The binder covered a long helical surface of the target, where leucines and isoleucines lay among charged and polar side chains. The target was a Flavobacteriaceae protein containing a type I restriction modification DNA specificity domain.

Target sequence: MKLSNIAKITSGINGRRNPEGSIYYLSARDFISSHEIDTQTAPSLMPSSKMDRHFLEKGDVLVLSKGHHGFTAHTYQGEKQPAVASSIFMVLKNIESTVMPKYLVWFINLSTTQNELIKYGRGSVLPAINKTILGDLTIDVPDLKTQHIIVTLDQLKKQETRIIKQLDQLKTTKLELQLKSKTI

Starting minibinder, 90 residues: DDEDDEDEEDALDEEEKKIAKEILELVKRMVKLVEKFLPDKGDGGFFKEFKKMFDEFKEAVKKGKGSEEALRFFRKFFKAIMERLIDSLK

Folding the sequences together gives this model.
């Protein structure tokens, strides 16, 4: 199923950051994972009447349109609102009810999918994709049960990886304190 | 016995207990996934063995026993669940 048949693809907006702004202006650095925004992210755009049609809604998907590290997708979960995406993103809105937003993010972020996007991307120095390239992407859409299982297993595997890192750091810190106690 | 060194060691022990509890919560979420998508229609052997392992794991966490044992249980359980869920998708 082509992505253009699953969602409406729009661009993020250009804006000038202002510390007094009340609107969250999301960039790539604001996402700490595929589904989470950094708790320290602060609003940075002044309100404008033209922003109303650009406000993100829970379940919208943001896809990086250019960058040296690929065209990474993220879900907007409805935290940090009101929010708009910066123009480095394309935004997938009105996602078909037969497709989970988190499943769509998982599929787009697969290495095979990213390699396909890079193959059709433009620019040799800074790879970029446009609405047409992204819209022509073929998404495998199994039933919702399968999508839910895949998303849940992926999330659990990522949590396992995080816990392993925490434990390794804890063991390292304990060893450092133990060794330091021997120097005095 | 330096009080500052003892306080740091206690904070690290509390962090390890927190990680073991996070692993317990992940296992609980996997149980709910199994119950939702893989109801036991047969002999119940998988769920019976799993329940025994889960009860042993809960006791280990209660006693403050190692986050490494909690992780080992999680890996075994995760592998078993993934294999069954993948098989169910055919």
């Amino acid at each position: 199923m082509k992505l253009s048949n699953i969602a409406k693809i729009t661009s993020g907006i250009n804006g000038r950051r202002n510390p007094e702004g009340s609107i969250y202006y999301l960039s790539a650095r604001d996402f700490i994972s595929s589904h989470e925004i950094d708790t320290q992210t602060a609003p940075s755009l002044m309100p404008s009447s033209k922003m109303d049609r650009h406000f993100l809604e829970k379940g919208d998907v943001l896809v990086l349109s250019k960058g040296h590290h690929g065209f990474t997708a993220h879900t907007y979960q409805g935290e940090k609102q009101p929010a708009v995406a910066s123009s480095i993103f394309m935004v997938l809105k009105n996602i078909e009810s037969t497709v989970m937003p988190k499943y769509l993010v998982w599929f787009i972020n697969l290495s095979t999918t990213q390699n396909e996007l890079i193959k059709y991307g433009r620019g040799s120095v800074l790879p970029a994709i446009n609405k047409t390239i992204l819209g022509d992407l073929t998404i495998d859409v199994p039933d919702l049960k399968t999508q839910h299982i895949i998303v849940t297993l992926d999330q659990l595997k990522k949590q396992e990886t995080r816990i392993i890192k925490q434990l390794d750091q804890l063991k390292t810190t304990k060893l450092e304190l133990q060794l330091k106690s021997k120097t005095i | 016995d330096d009080e500052d060194d003892e306080d740091e060691e206690d904070a690290l022990d509390e962090e390890e207990k927190k990680i073991a509890k996070e692993i317990l919560e992940l296992v609980k979420r996997m149980v709910k996934l199994v119950e939702k998508f893989l109801p036991d229609k047969g002999d119940g052997g998988f769920f019976k063995e799993f329940k025994k392992m889960f009860d042993e794991f809960k006791e280990a966490v209660k006693k403050g026993k190692g986050s490494e044992e909690a992780l080992r249980f999680f890996r075994k359980f995760f592998k078993a669940i993934m294999e069954r869920l993948i098989d169910s998708l055919k």

Nothing was measured experimentally; all structures and binding effects were computational predictions. The binder's first and third helices lay along the target from K145 to L177. Each trial mutated the working design, meaning the best binder up to that point.

Trial 1 changed F to G at position 74, and predicted binding was on par with that of the starting design. In helix 3, F74 had rested against target E160, whereas glycine made no lasting contact. Binder L26 picked up target L156 and E160, which may have compensated for the missing ring. The mutation was not kept.

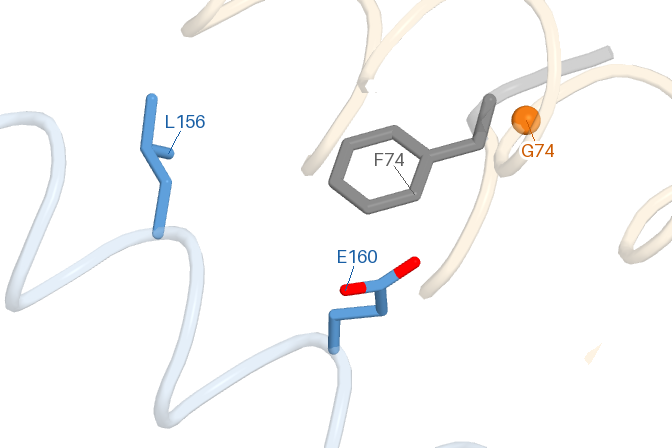
F to G at position 74 is shown near target L156 and E160, with the old side chain gray, the new one orange and target residues blue. These views use one predicted model apiece and draw its polar contacts as dashes; the text counts only contacts that most of the models share.

Trial 2 changed I to H at position 19, and of the two, the working design was the better predicted binder. In helix 1, I19 had packed against target Q166 and L167. Histidine traded L167 for L170, the binder shifted, and binder E22 lost its salt bridge to target R162. A polar ring probably suited this leucine patch less well than an aliphatic chain.

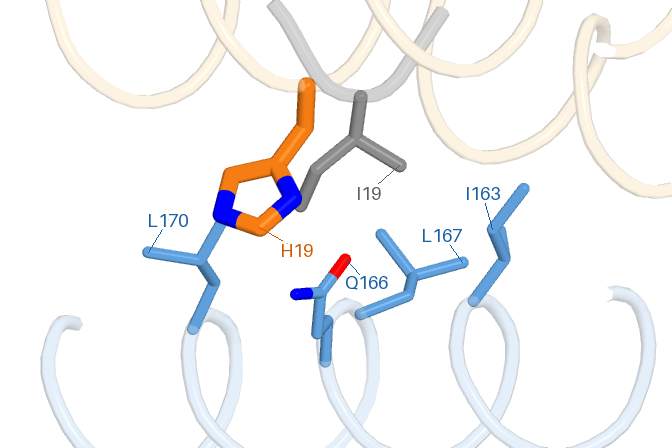
I to H at position 19 is shown with target I163, Q166, L167 and L170.

Trial 3 changed E to R at position 8 and L to I at position 26, which left predicted affinity about the same. R8 kept the contact with target L177 but brought a like charge near target K180. I26 still met target Q159 and added I163. Small gains and losses may have cancelled, and neither mutation was retained.

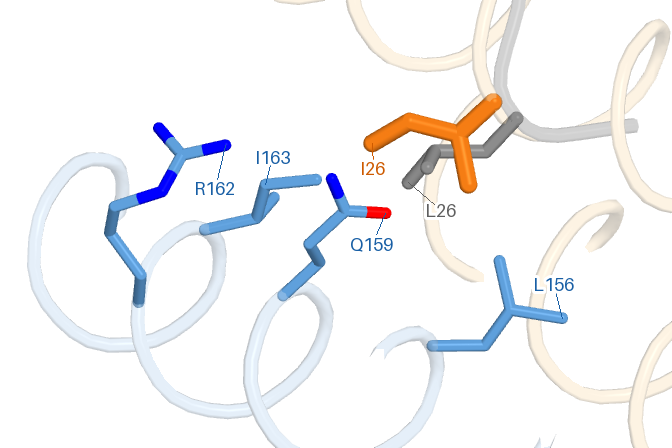
L to I at position 26 is shown with target L156, Q159, R162 and I163.

In trial 4, F to Q at position 37 and L to Y at position 85 did not appreciably alter computed affinity. F37 had covered target K145, H148 and I149; glutamine gave up H148 but added a backbone hydrogen bond with K145. Y85 held target I149 and lost L153. The hydrogen bond, with a new salt bridge from binder D5 to target K180, perhaps offset the lost packing. The working design stood.

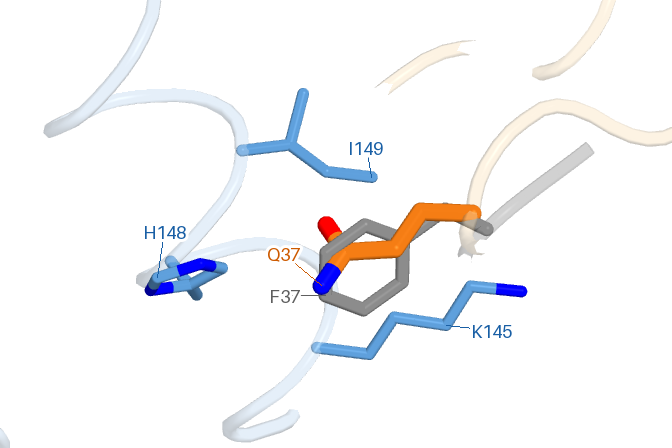
F to Q at position 37 is shown with target K145, H148 and I149.

Trial 5 changed E to K at position 15 and M to F at position 82, and predicted binding was stronger than the working design's. K15 only grazed target L170, where glutamate had packed. F82 met target L153 as methionine had, possibly offering it a firmer hydrophobic face. Elsewhere, binder L26 reached target L156, and binder R29 hydrogen-bonded to target Q155. Both mutations were carried forward, although their contributions could not be separated.

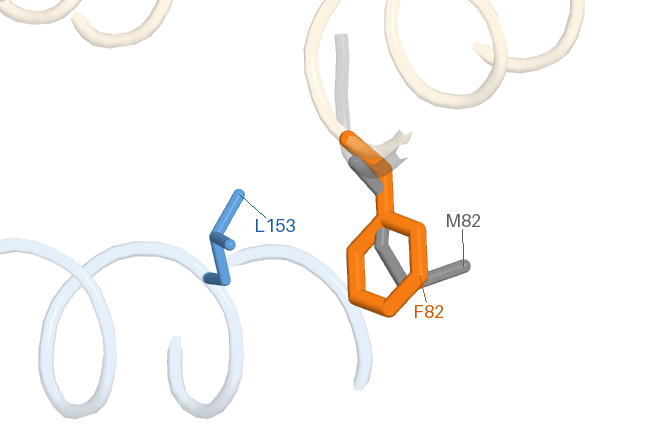
M to F at position 82 is shown with target L153.

Trial 6 changed F to V at position 37, and the working design was predicted to bind better than the variant. Valine retained target I149 but lost K145 and H148. It was probably too short to span a patch that phenylalanine had covered and the earlier glutamine had partly reached.

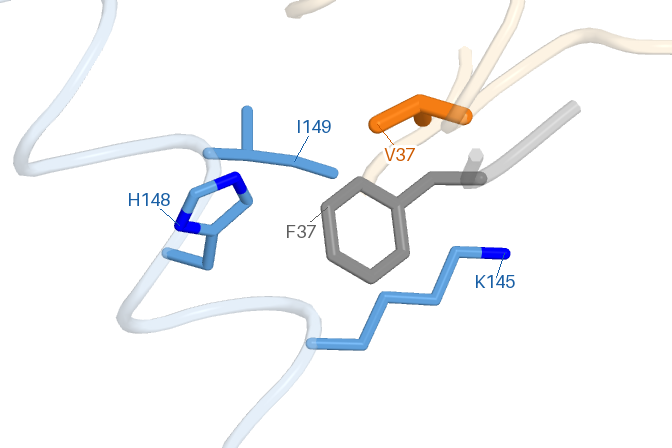
F to V at position 37 is shown with target K145, H148 and I149.

Trial 7 combined I to V at position 19 with L to F at position 71, which lowered predicted affinity. V19 kept target Q166 and L167 and added L170, while F71 touched target I164 and L167 as leucine had. Binder E16 and F78 lost packing against target L170 and L153, respectively, but the contacts did not clearly explain the decline or single out either mutation.

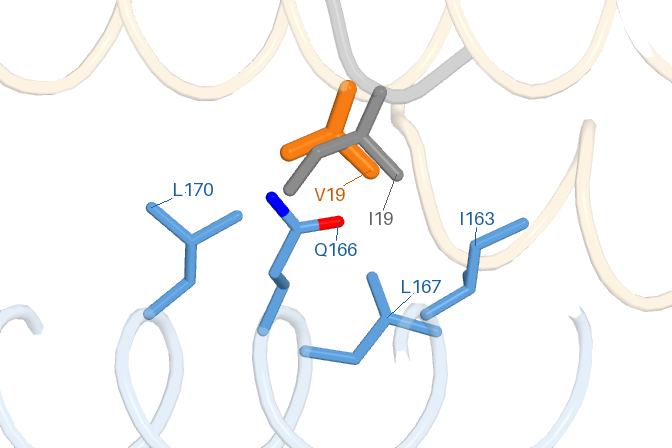
I to V at position 19 is shown with target I163, Q166, L167 and L170.

In trial 8, S to A at position 67 increased the binder's predicted affinity. The serine in helix 3 had only brushed target L167, whereas alanine packed against it. Removing a hydroxyl beside that leucine plausibly made a better hydrophobic match. Binder D13 also gained a salt bridge to target K174. A67 joined the working design.

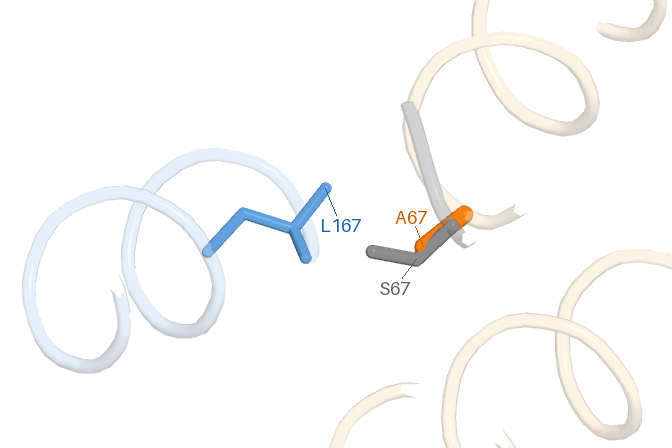
S to A at position 67 is shown with target L167.

Trial 9 changed L to A at position 85, and modelled binding roughly matched the working design's. Leucine had packed against target I149 and L153, which alanine scarcely reached. Together with the earlier tyrosine, this suggested that the end of helix 3 tolerated quite different side chains. L85 stayed.

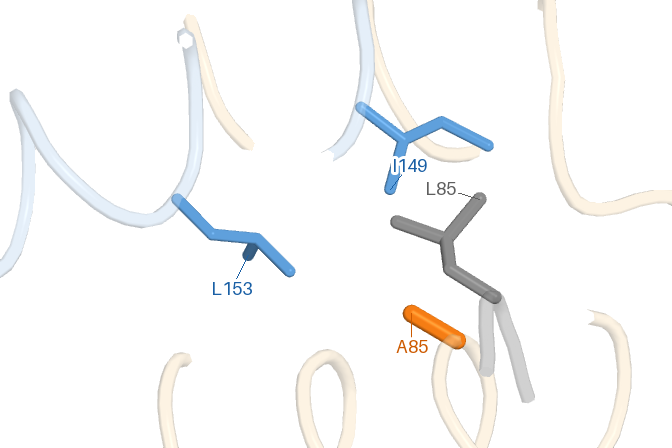
L to A at position 85 is shown with target I149 and L153.

Trial 10 changed R to N at position 75 and S to A at position 88, and the better predicted binder was the working design. The salt bridge from R75 to target E160 became a hydrogen bond, while position 88 remained at the fringe of target K145. Losing the charge pair seemed the likelier cause, though neither mutation was tried alone.

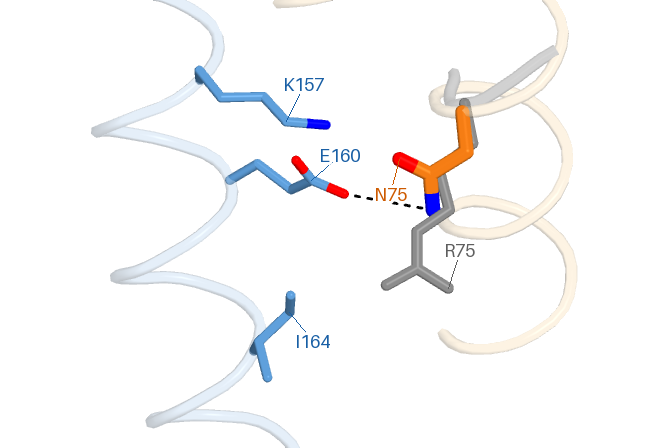
R to N at position 75 is shown with target K157, E160 and I164.

Trial 11 changed E to D at position 16 and K to D at position 41, which raised predicted affinity. The shorter D16 still lay against target L170, but both it and binder D13 now lacked their salt bridges to target K174. Position 41, in a loop, had no persistent target contact before or after. The contacts did not explain the gain. Both mutations were kept.

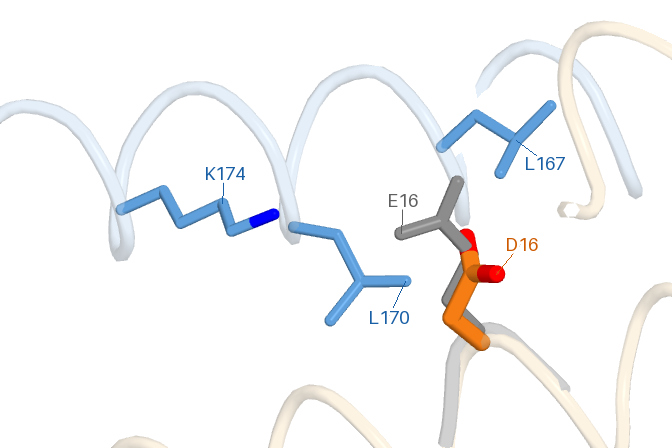
E to D at position 16 is shown with target L167, L170 and K174.

In trial 12, L to V at position 12 made little difference to computed affinity. Both side chains packed against target L170, T173 and K174, so the smaller one apparently sufficed at this end of helix 1. The working design retained leucine.

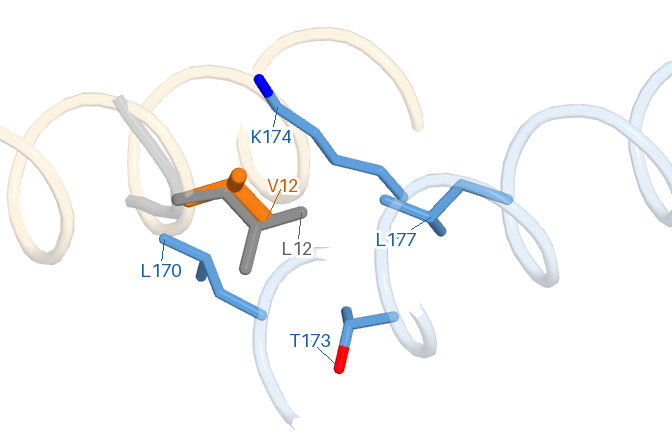
L to V at position 12 is shown with target L170, T173, K174 and L177.

Trial 13 changed R to V at position 29 and L to F at position 33, and predicted binding was weaker than the working design's. Valine could not replace the hydrogen bond from R29 to target Q155. F33 kept target I149 and T152 but, despite its larger size, lost L153. Either loss could have contributed.

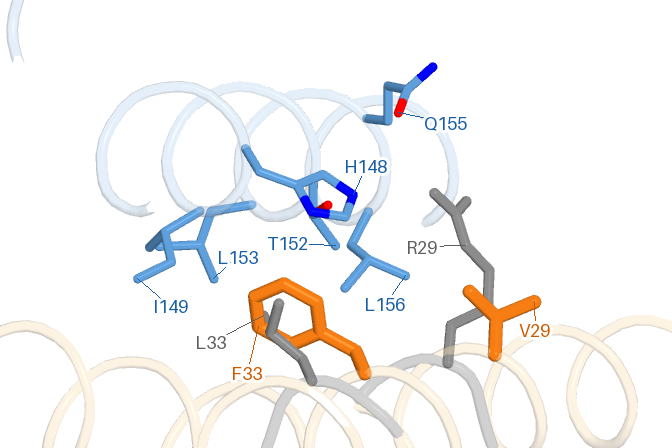
R to V at position 29 and L to F at position 33 are shown with target H148, I149, T152, L153, Q155 and L156.

Trial 14 changed D to I at position 16 and I to T at position 19, and the working design was by far the better predicted binder. I16 added target L167 to the existing L170 contact, but T19 only skimmed L167, where isoleucine had packed. Binder L71 also lost that leucine. A smaller, more polar residue at 19 may have loosened the patch, consistent with the earlier replacements there, although I16 could have shared responsibility.

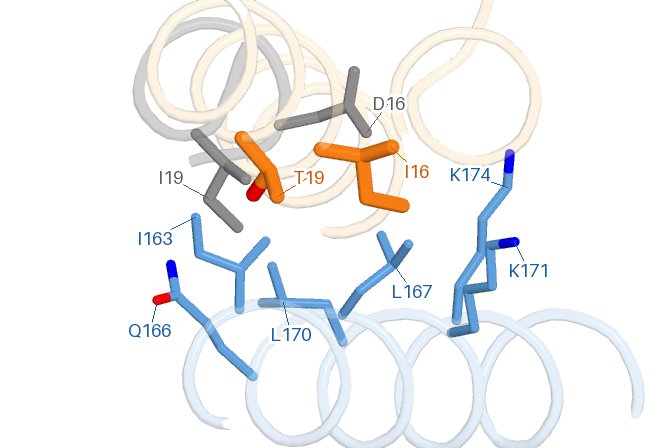
D to I at position 16 and I to T at position 19 are shown with target I163, Q166, L167, L170, K171 and K174.

In trial 15, L to D at position 71 and S to I at position 88 greatly decreased predicted affinity. D71 still touched target L167, setting a charge against a hydrophobic side chain, probably at a cost in lost hydration. I88 packed against target I149, which serine had hardly reached. Binder E22, L26 and R29 lost contacts with target R162, L156 and Q155, respectively. Aspartate was the more plausible cause, but its effect was not isolated.

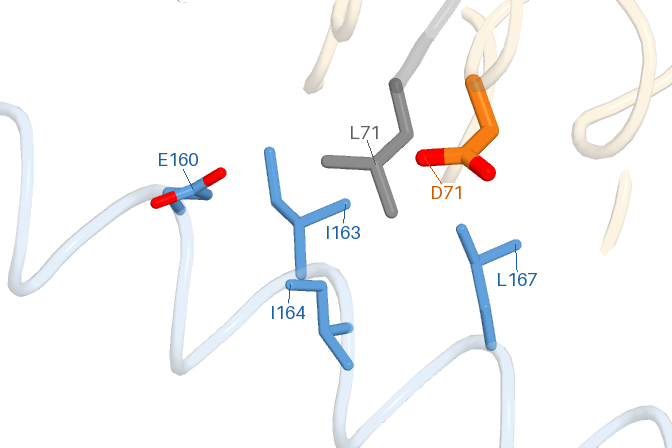
L to D at position 71 is shown with target E160, I163, I164 and L167.

The best design overall came from trial 11. It carried K15, D16, D41, A67 and F82, and was predicted to bind far better than the starting design, with a confidently modelled interface.

Final sequence: DDEDDEDEEDALDEKDKKIAKEILELVKRMVKLVEKFLPDDGDGGFFKEFKKMFDEFKEAVKKGKGAEEALRFFRKFFKAIFERLIDSLK

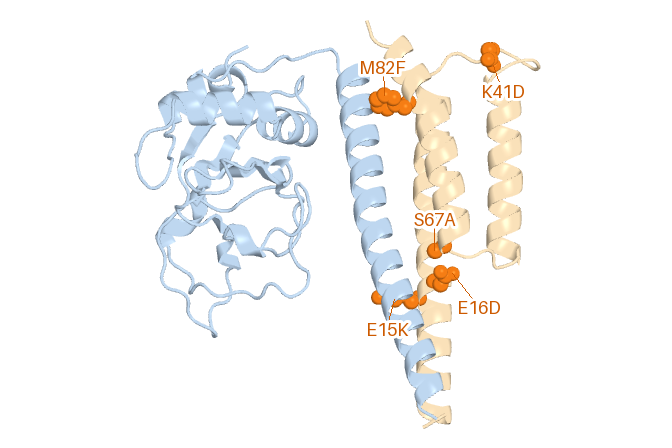
The whole final complex is shown with the target pale blue, the binder pale orange and side chains that differ from the start as orange spheres.

The predictions favored aliphatic side chains around target L167: binder I19, A67 and L71, with the first two supported by single mutations. Farther along, they favored L33 and F82 against target L153, and a side chain at 37 long enough to reach target K145 as well as I149. Binder L26 and F78 packed between these patches. Arginines at 75 and 29 supplied polar partners for target E160 and Q155. The evidence for these arginines, as for L33, F82, K15, D16 and D41, came only from paired mutations.

Positions 8, 12, 26, 74 and 85 tolerated the replacements tried. The predictions argued against polar or charged side chains at 19, 67 and 71, against valine at 37 and, more tentatively, against extra bulk at 33 or 71 and removing either arginine.